User: The target is a YCII-related domain-containing protein from Polyporaceae.

Target sequence: MSQADWTPPTYKHNYFLVYIPDVPNAQRSKHHDAHIKHSLPLIQNGTIKLGGALLPQTSKTTDPDVLKNVIGSWIILRAESIEKAWETIKQDPFYTSGEVWDTEKITVTPAYTGMPEVKFD

Starting binder: SGSIVEALKAEARALIAELKALNEEVAELYPDFNPKVAMYGYYLMQLLGREDEIKNMTEDELRGRIELINQFIDLAKELIEEAKEAAQ

Predicted starting complex, target first:
Amino acid sequence: MSQADWTPPTYKHNYFLVYIPDVPNAQRSKHHDAHIKHSLPLIQNGTIKLGGALLPQTSKTTDPDVLKNVIGSWIILRAESIEKAWETIKQDPFYTSGEVWDTEKITVTPAYTGMPEVKFD
Amino acid sequence: SGSIVEALKAEARALIAELKALNEEVAELYPDFNPKVAMYGYYLMQLLGREDEIKNMTEDELRGRIELINQFIDLAKELIEEAKEAAQ
């Protein structure tokens, strides 16, 4: 038993951290419209809870040009199971095109947030 | 035909102008961080950064882009309505 009988809060849904590096010379511009069209309904309905771009190790998010050299994507994804999470990822045009996401390097891991209401700045 | 393509380019540009105006209103109505607005803004800025692509698009590409712009317009209007209702 913990000293304070503390238990972690439970969440209503399962969430997964999806780490998605790009292939070399990824064709993001070519597939970007299809990717956004696919993603917007998922953001609106809560399936994509949070997400953004992966950046080179030398990047500074304080730079105005920070999104110039995107090297992948990261997503906090709501799904009923890891299998359903993968089904969702595999429907994305960045996946299906074969020219953006490196499908052999994707990882999907169940994730628990300790800071569910943190704001960036 | 070429005249259809030019009409679609003009439509896309007009819709982008409408979307930029709606986005200014969204920004005014949501001065504090809101996760839904932040994700909307992230994708909107990427779409607007690719506005120059319109000049070389085919008819099918333009129709797809117009559909996407209309999705952003609908979302911006929804965010504006939600903010105004919350202020009532």

Advisor: Every structure and binding outcome here is a computed prediction, with nothing measured in the lab.

User: Take glycine 64 to glutamate and leucine 75 to phenylalanine, in the binder's third helix. Gly64 has no steady contact, and Leu75 rests on the target's Gln44. Does this mutant bind better or worse than the starting design?

Advisor: Better, by prediction, so it becomes the template for further edits. Phe75 reaches the target's Leu40 and Ile43 as well as Gln44, while Glu64 grazes its Lys37. The ring probably covers more hydrophobic surface, though either edit could contribute.

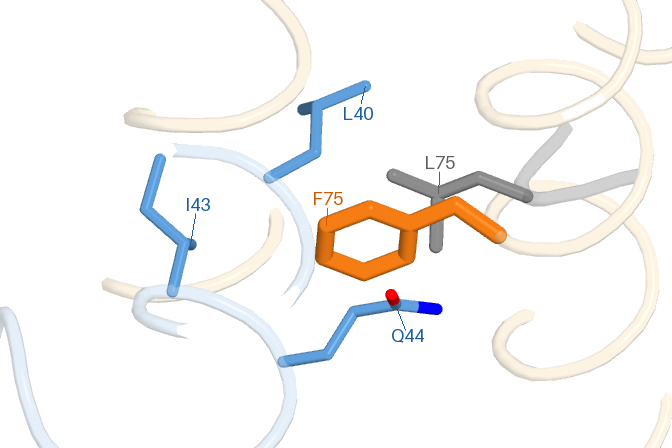
Leucine 75 to phenylalanine near the target's Leu40, Ile43 and Gln44, with the old side chain gray, the new one orange and target residues blue. These views use one predicted model apiece and draw its polar contacts as dashes; only those that persist from model to model count as bonds in the text.

User: Next, arginine 50 to isoleucine, in the second helix, with glutamate 64 to glutamine. Arg50 packs against and hydrogen-bonds to the target's His32 and forms a salt bridge with its Asp33; Glu64 skims its Lys37. Is this worse than the template?

Advisor: Yes, predicted binding is worse. Ile50 keeps only the packing on His32, and Gln64 has no steady partner. Both edits remove a charge near an opposite one, which may explain the loss.

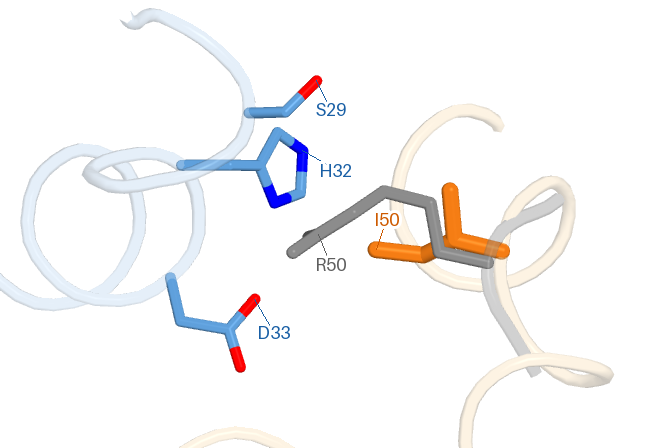
Arginine 50 to isoleucine, with the target's Ser29, His32 and Asp33.

User: The binder's Leu68 sits against Asp33, Ile36 and Lys37 on a target helix. How does leucine 68 to phenylalanine alter recognition?

Advisor: Recognition is predicted to worsen. No reliable pose emerges, so the new contacts are unknown, but the ring may be too bulky for this spot.

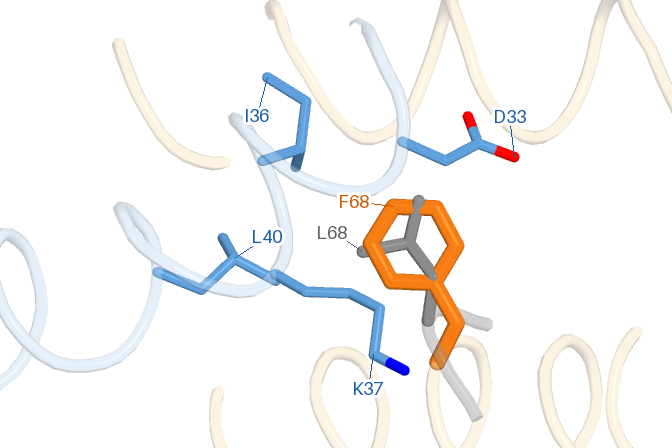
Leucine 68 to phenylalanine, with the target's Asp33, Ile36, Lys37 and Leu40.

User: What's leucine 47 to phenylalanine likely to do? Leu47, in the binder's second helix, makes no lasting contact.

Advisor: Likely enhance binding greatly, and this mutant becomes the template. Phe47 reaches the target's Ile36. The binder's Tyr43 gains packing and a hydrogen bond with the target's His35, while its Gln46 loses a hydrogen bond to the target's His32. The ring seems to fill space that leucine leaves open.

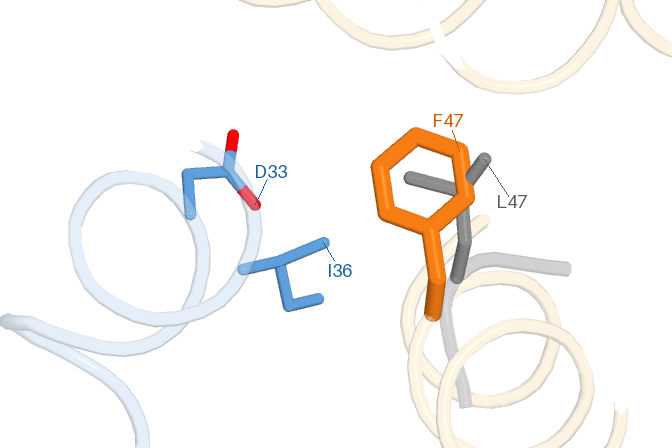
Leucine 47 to phenylalanine, with the target's Asp33 and Ile36.

User: I'm weighing arginine 65 to tryptophan with phenylalanine 72 to valine, both in the third helix. Arg65 packs and pairs with the target's Asp33, and Phe72 covers its Ile36 and Leu40. Better or worse?

Advisor: Far worse in the prediction, with no dependable pose. Losing a charge pair and shrinking a hydrophobic side chain could each hurt, and their effects can't be separated.

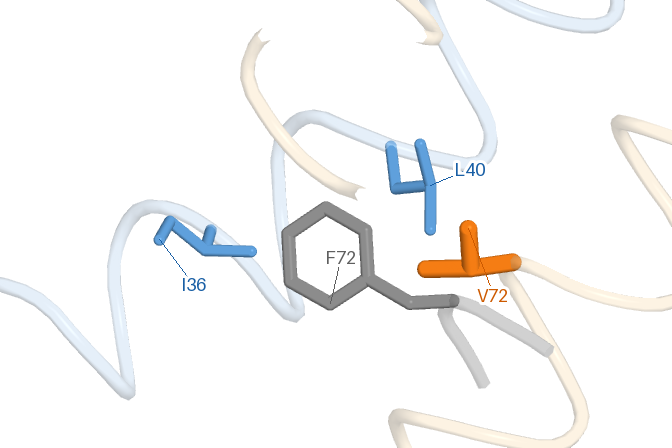
Phenylalanine 72 to valine, with the target's Ile36 and Leu40.

User: Is tyrosine 42 to phenylalanine with arginine 65 to lysine worse than the template? Tyr42 touches the target's Gly52 and Leu67 and hydrogen-bonds to its Ala53 backbone; Arg65 packs and pairs with its Asp33.

Advisor: Yes, it is predicted to be worse. Phe42 keeps the packing but lacks the hydroxyl for that bond, and Lys65 keeps only the salt bridge. The binder's Arg50 also trades the target's His32 for its Ser29 backbone. These small losses may add up.

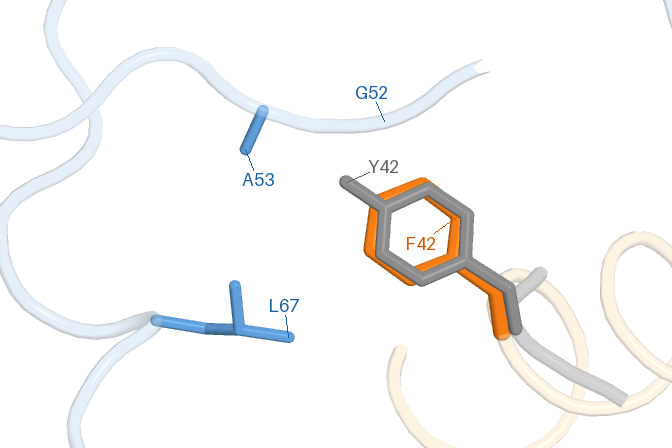
Tyrosine 42 to phenylalanine, with the target's Gly52, Ala53 and Leu67.

User: How does lysine 36 to glutamine with arginine 50 to glutamate alter recognition? Lys36 lies against the target's Ile43 and Gln44, and Arg50 holds its His32 and Asp33.

Advisor: Modelled recognition worsens sharply. Gln36 stays on Ile43 and hydrogen-bonds to the backbone of Ile43 and Gln44, but Glu50 loses all steady contact. A negative charge near Asp33 is the likelier culprit.

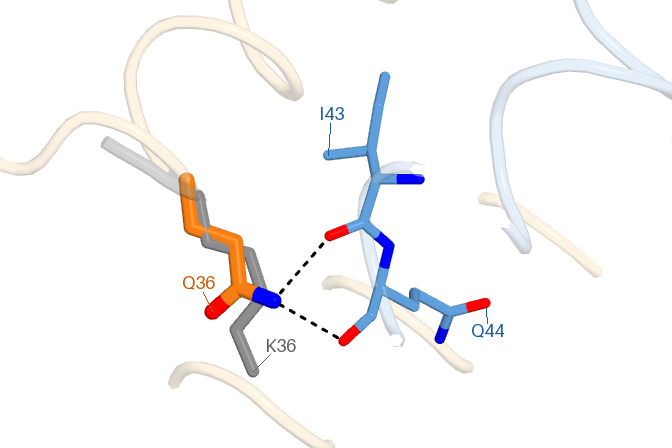
Lysine 36 to glutamine, with the target's Ile43 and Gln44.

User: What are arginine 63 to lysine and glutamine 71 to methionine likely to do? Arg63 has no steady contact. Gln71 packs on the target's Lys37 and Leu40 and hydrogen-bonds to the Lys37 backbone.

Advisor: Likely enhance binding, and both edits enter the template. Met71 gives up the hydrogen bond but adds the target's Pro41 to its packing, while Lys63 stays clear of the target. A flexible nonpolar chain plausibly suits this patch, though that edit isn't tested alone.

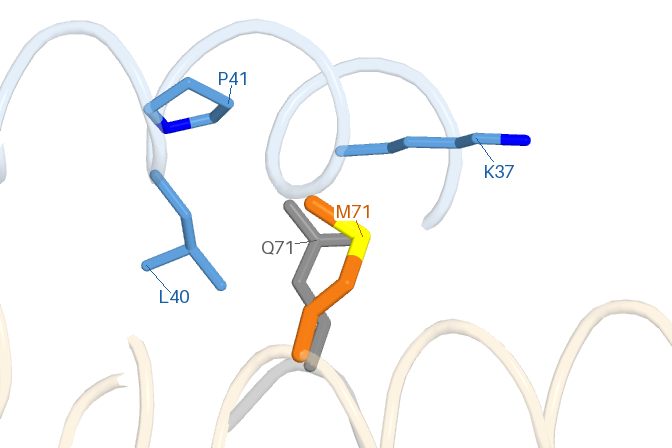
Glutamine 71 to methionine, with the target's Lys37, Leu40 and Pro41.

User: Consider tyrosine 40 to valine with tyrosine 42 to methionine. Tyr40 has no stable contact, and Tyr42 now touches just Gly52 on a target strand. Better or worse?

Advisor: Predicted binding drops steeply. Neither new residue holds the target, and the binder shifts: its Met39 leaves the target's Leu50 and Gly51, and its Tyr43 loses the bond to His35. A flat ring against glycine may help set the pose, or Tyr40 may support the binder's fold.

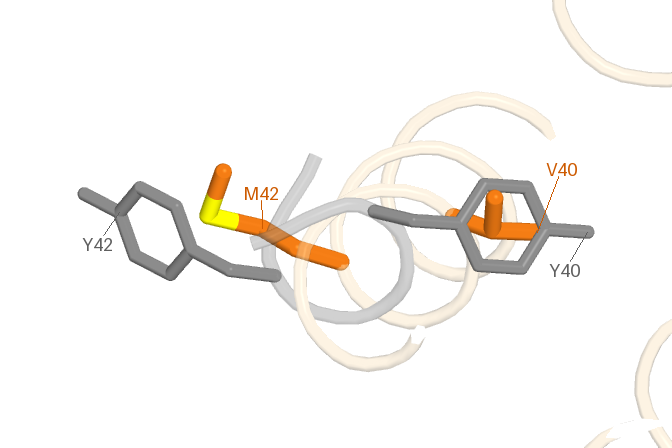
Tyrosine 42 to methionine and tyrosine 40 to valine, with the old binder laid onto the new pose and no target residue close enough to draw.

User: Is methionine 39 to glutamate with phenylalanine 75 to glutamine worse? Met39 lies on the target's Ile43, Leu50 and Gly51, and Phe75 on its Leu40, Ile43 and Gln44.

Advisor: Yes, the prediction is far worse. Glu39 keeps those neighbours and hydrogen-bonds to the Gly51 backbone, but Gln75 only brushes Leu40 and Gln44. The binder's Tyr43 also loses the target's His35 and Ile36. Polar groups probably suit this greasy surface poorly.

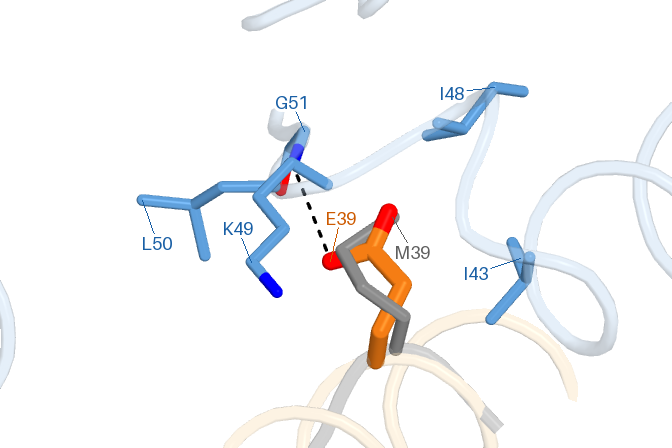
Methionine 39 to glutamate, with the target's Ile43, Ile48, Lys49, Leu50 and Gly51.

User: How does glutamine 46 to arginine with phenylalanine 47 to tyrosine alter recognition? Gln46 touches the target's His32 and Leu67, and Phe47 its Ile36.

Advisor: Recognition is expected to worsen greatly. Arg46 keeps only His32, and Tyr47 leaves Ile36 to hydrogen-bond with His32 and Asp33. The binder's Tyr43 and Arg50 lose their bonds to the target's histidines. The new hydroxyl may compete with Arg50, though Arg46 could share the blame.

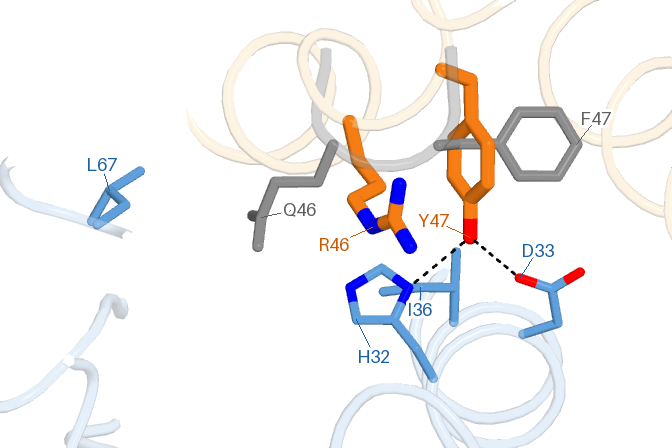
Phenylalanine 47 to tyrosine and glutamine 46 to arginine, with the target's His32, Asp33, Ile36 and Leu67.

User: What's phenylalanine 75 to isoleucine likely to do by itself? Phe75 spans the target's Leu40, Ile43 and Gln44.

Advisor: Likely diminish binding a great deal. Ile75 keeps Leu40 and Gln44 but misses Ile43. Being hydrophobic is apparently not enough here without the ring's reach.

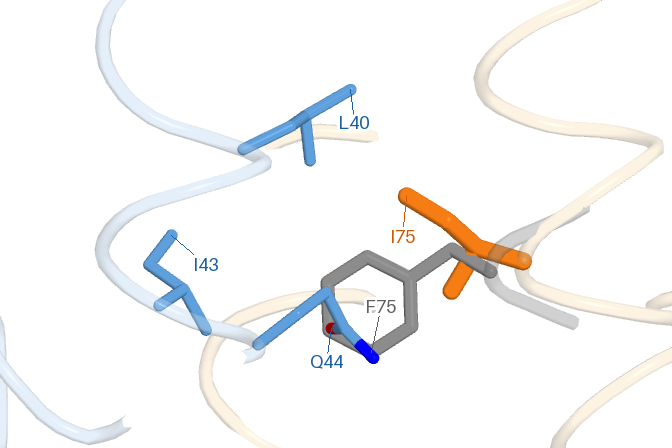
Phenylalanine 75 to isoleucine, with the target's Leu40, Ile43 and Gln44.

User: Would methionine 39 to asparagine with tyrosine 42 to threonine bind better or worse? Met39 contacts the target's Ile43, Leu50 and Gly51, and Tyr42 its Gly52.

Advisor: Worse, as modelled. Asn39 keeps Ile43 and Leu50 and hydrogen-bonds to the backbone of the target's Lys49 and Gly51, while Thr42 makes no steady contact. The new bonds seem not to repay the lost packing.

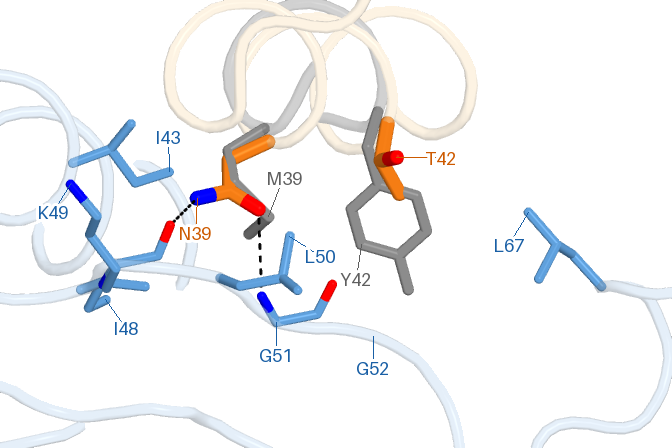
Methionine 39 to asparagine and tyrosine 42 to threonine, with the target's Ile43, Ile48 to Gly52, and Leu67.

User: Is glutamate 67 to methionine with leucine 68 to methionine worse? Glu67 forms a salt bridge with the target's Lys37, and Leu68 sits on its Asp33, Ile36 and Lys37.

Advisor: Yes, computed binding is weaker. Met68 keeps the same neighbours, while Met67 merely packs against Lys37. The missing charge pair is a plausible cause, though methionine may also fit less snugly at 68.

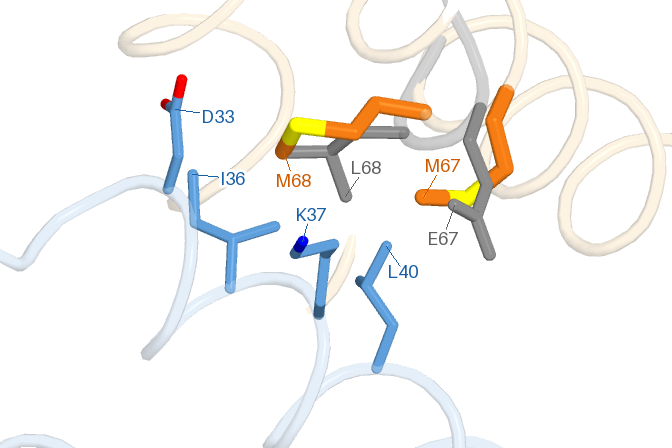
Leucine 68 to methionine and glutamate 67 to methionine, with the target's Asp33, Ile36, Lys37 and Leu40.

User: How does arginine 50 to lysine with arginine 65 to asparagine alter recognition? Both arginines pair with the target's Asp33, and Arg50 also holds its His32.

Advisor: Predicted recognition worsens markedly. Lys50 keeps the salt bridge but loses His32, and Asn65 hardly reaches Asp33. The binder's Tyr42 and Phe47 also lose their packing. Arginine's broad tip can engage two partners at once, which may matter at 50.

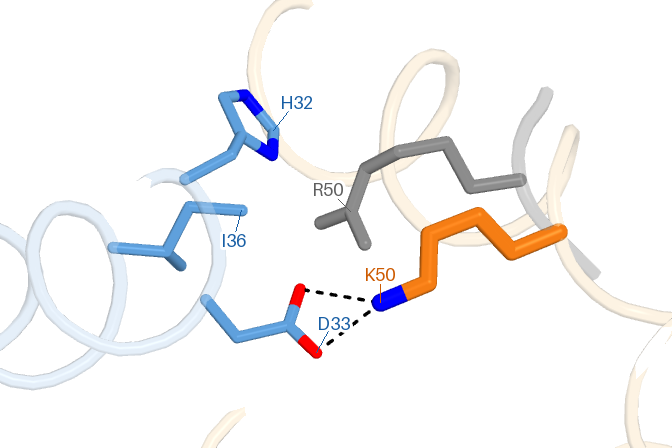
Arginine 50 to lysine, with the target's His32, Asp33 and Ile36.

User: What are proline 35 to glutamate and phenylalanine 75 to glutamine likely to do? Pro35 grazes the target's Lys49 and Leu50, and Phe75 covers its Leu40, Ile43 and Gln44.

Advisor: Likely diminish binding severely. Glu35 gains packing and a salt bridge with Lys49, but Gln75 retains only Gln44. As with isoleucine at 75, losing the ring probably dominates.

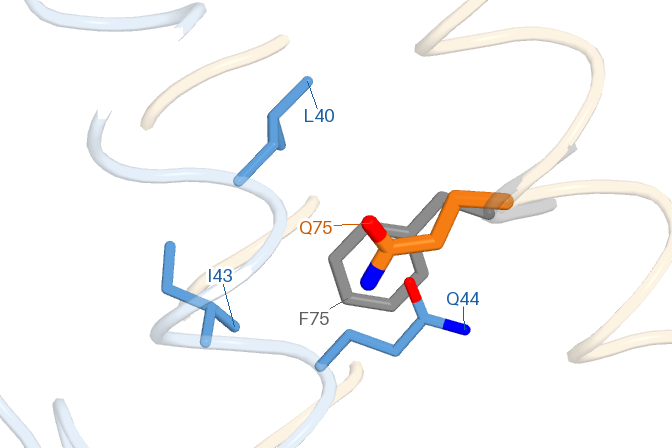
Phenylalanine 75 to glutamine, with the target's Leu40, Ile43 and Gln44.

User: Take arginine 50 to histidine with leucine 68 to arginine. Arg50 holds the target's His32 and Asp33, and Leu68 its Asp33, Ile36 and Lys37. Better or worse?

Advisor: Far worse by prediction, and the binder moves. His50 bonds to the backbone of the target's Lys68, while Arg68 ends up at its Gln27, Ser29 and Lys30. Both binder salt bridges to the target's Lys37 break. A long cation probably fits badly between Ile36 and Lys37, and Arg50's grip is gone too.

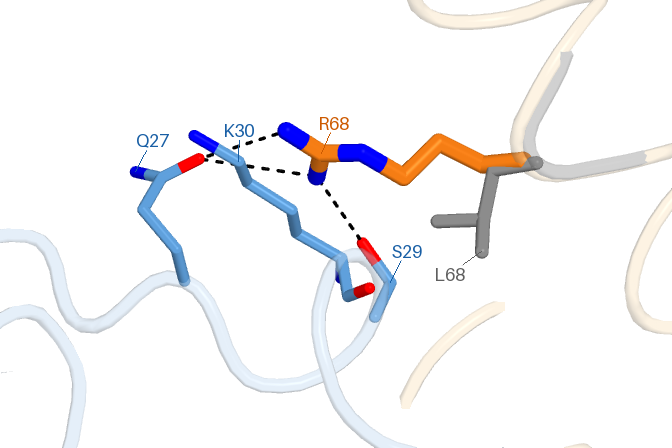
Leucine 68 to arginine, with the old binder laid onto the new pose and the target's Gln27, Ser29 and Lys30.

User: Is methionine 39 to arginine with phenylalanine 47 to methionine worse? Met39 rests on the target's Ile43, Leu50 and Gly51, and Phe47 on its Ile36.

Advisor: Yes, it is predicted to be much worse. Arg39 keeps Ile43 and bonds to the target's Lys49 backbone, but leaves Leu50 and Gly51. Met47 makes no lasting contact, like the original leucine, and the binder's Tyr43 loses the target's His35. Lost packing at both sites probably contributes.

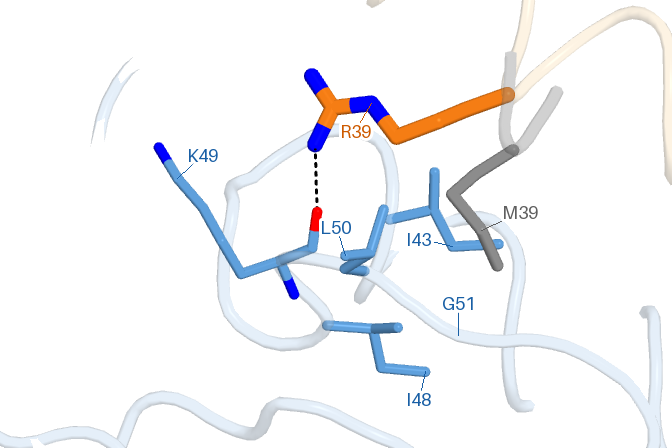
Methionine 39 to arginine, with the target's Ile43, Ile48, Lys49, Leu50 and Gly51.

User: In the template, Glu64 now forms a salt bridge with the target's Lys37. How does glutamate 64 to leucine alter recognition?

Advisor: It worsens in the prediction. Leu64 leans on the target's Asp33 instead, and the binder's Tyr43 stops packing on the target's His35. This lone edit suggests that the negative charge at 64 is useful.

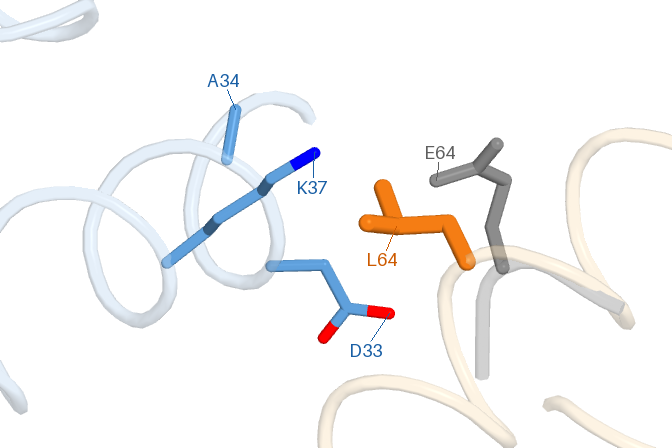
Glutamate 64 to leucine, with the target's Asp33, Ala34 and Lys37.

User: Which design comes out best overall?

Advisor: The template carrying leucine 47 to phenylalanine, arginine 63 to lysine, glycine 64 to glutamate, glutamine 71 to methionine and leucine 75 to phenylalanine. It is predicted to bind far better than the start, with a confidently modelled interface.

Final binder: SGSIVEALKAEARALIAELKALNEEVAELYPDFNPKVAMYGYYLMQFLGREDEIKNMTEDELKERIELINMFIDFAKELIEEAKEAAQ

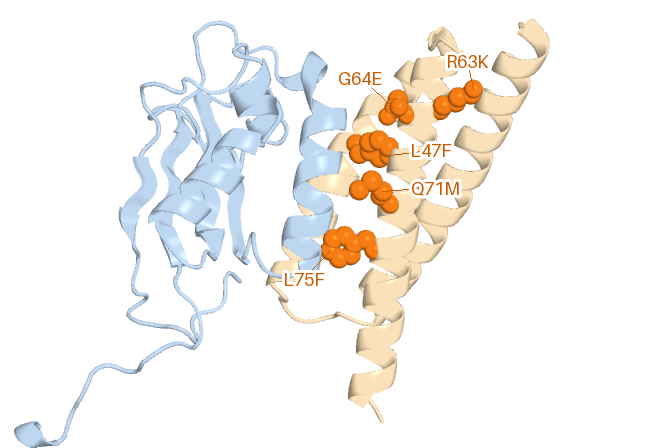
The whole final complex, with the target pale blue, the binder pale orange and side chains that differ from the start as orange spheres.

User: So what does this target want from a binder?

Advisor: The predictions favor hydrophobic cover over the target's Ile36, Leu40 and Ile43. Single edits support the binder's Phe47 and Phe75 for reach, and Leu68 over a bulkier ring. Its Tyr43, Met71 and Phe72 complete that surface, while Met39 and Tyr42 lie on the target's strand, though none of these is tested alone.

Around that core, they favor complementary charges: the binder's Arg50 and Arg65 at the target's Asp33, with Arg50 also holding His32, and the binder's Glu64 and Glu67 at the target's Lys37.

They disfavor shrinking the aromatic residues, removing or reversing those charges, and putting polar groups at binder positions 39, 47, 68 or 75, although much of that evidence comes from paired edits. Mutants that gain hydrogen bonds or a salt bridge while giving up packing repeatedly fare worse in the predictions.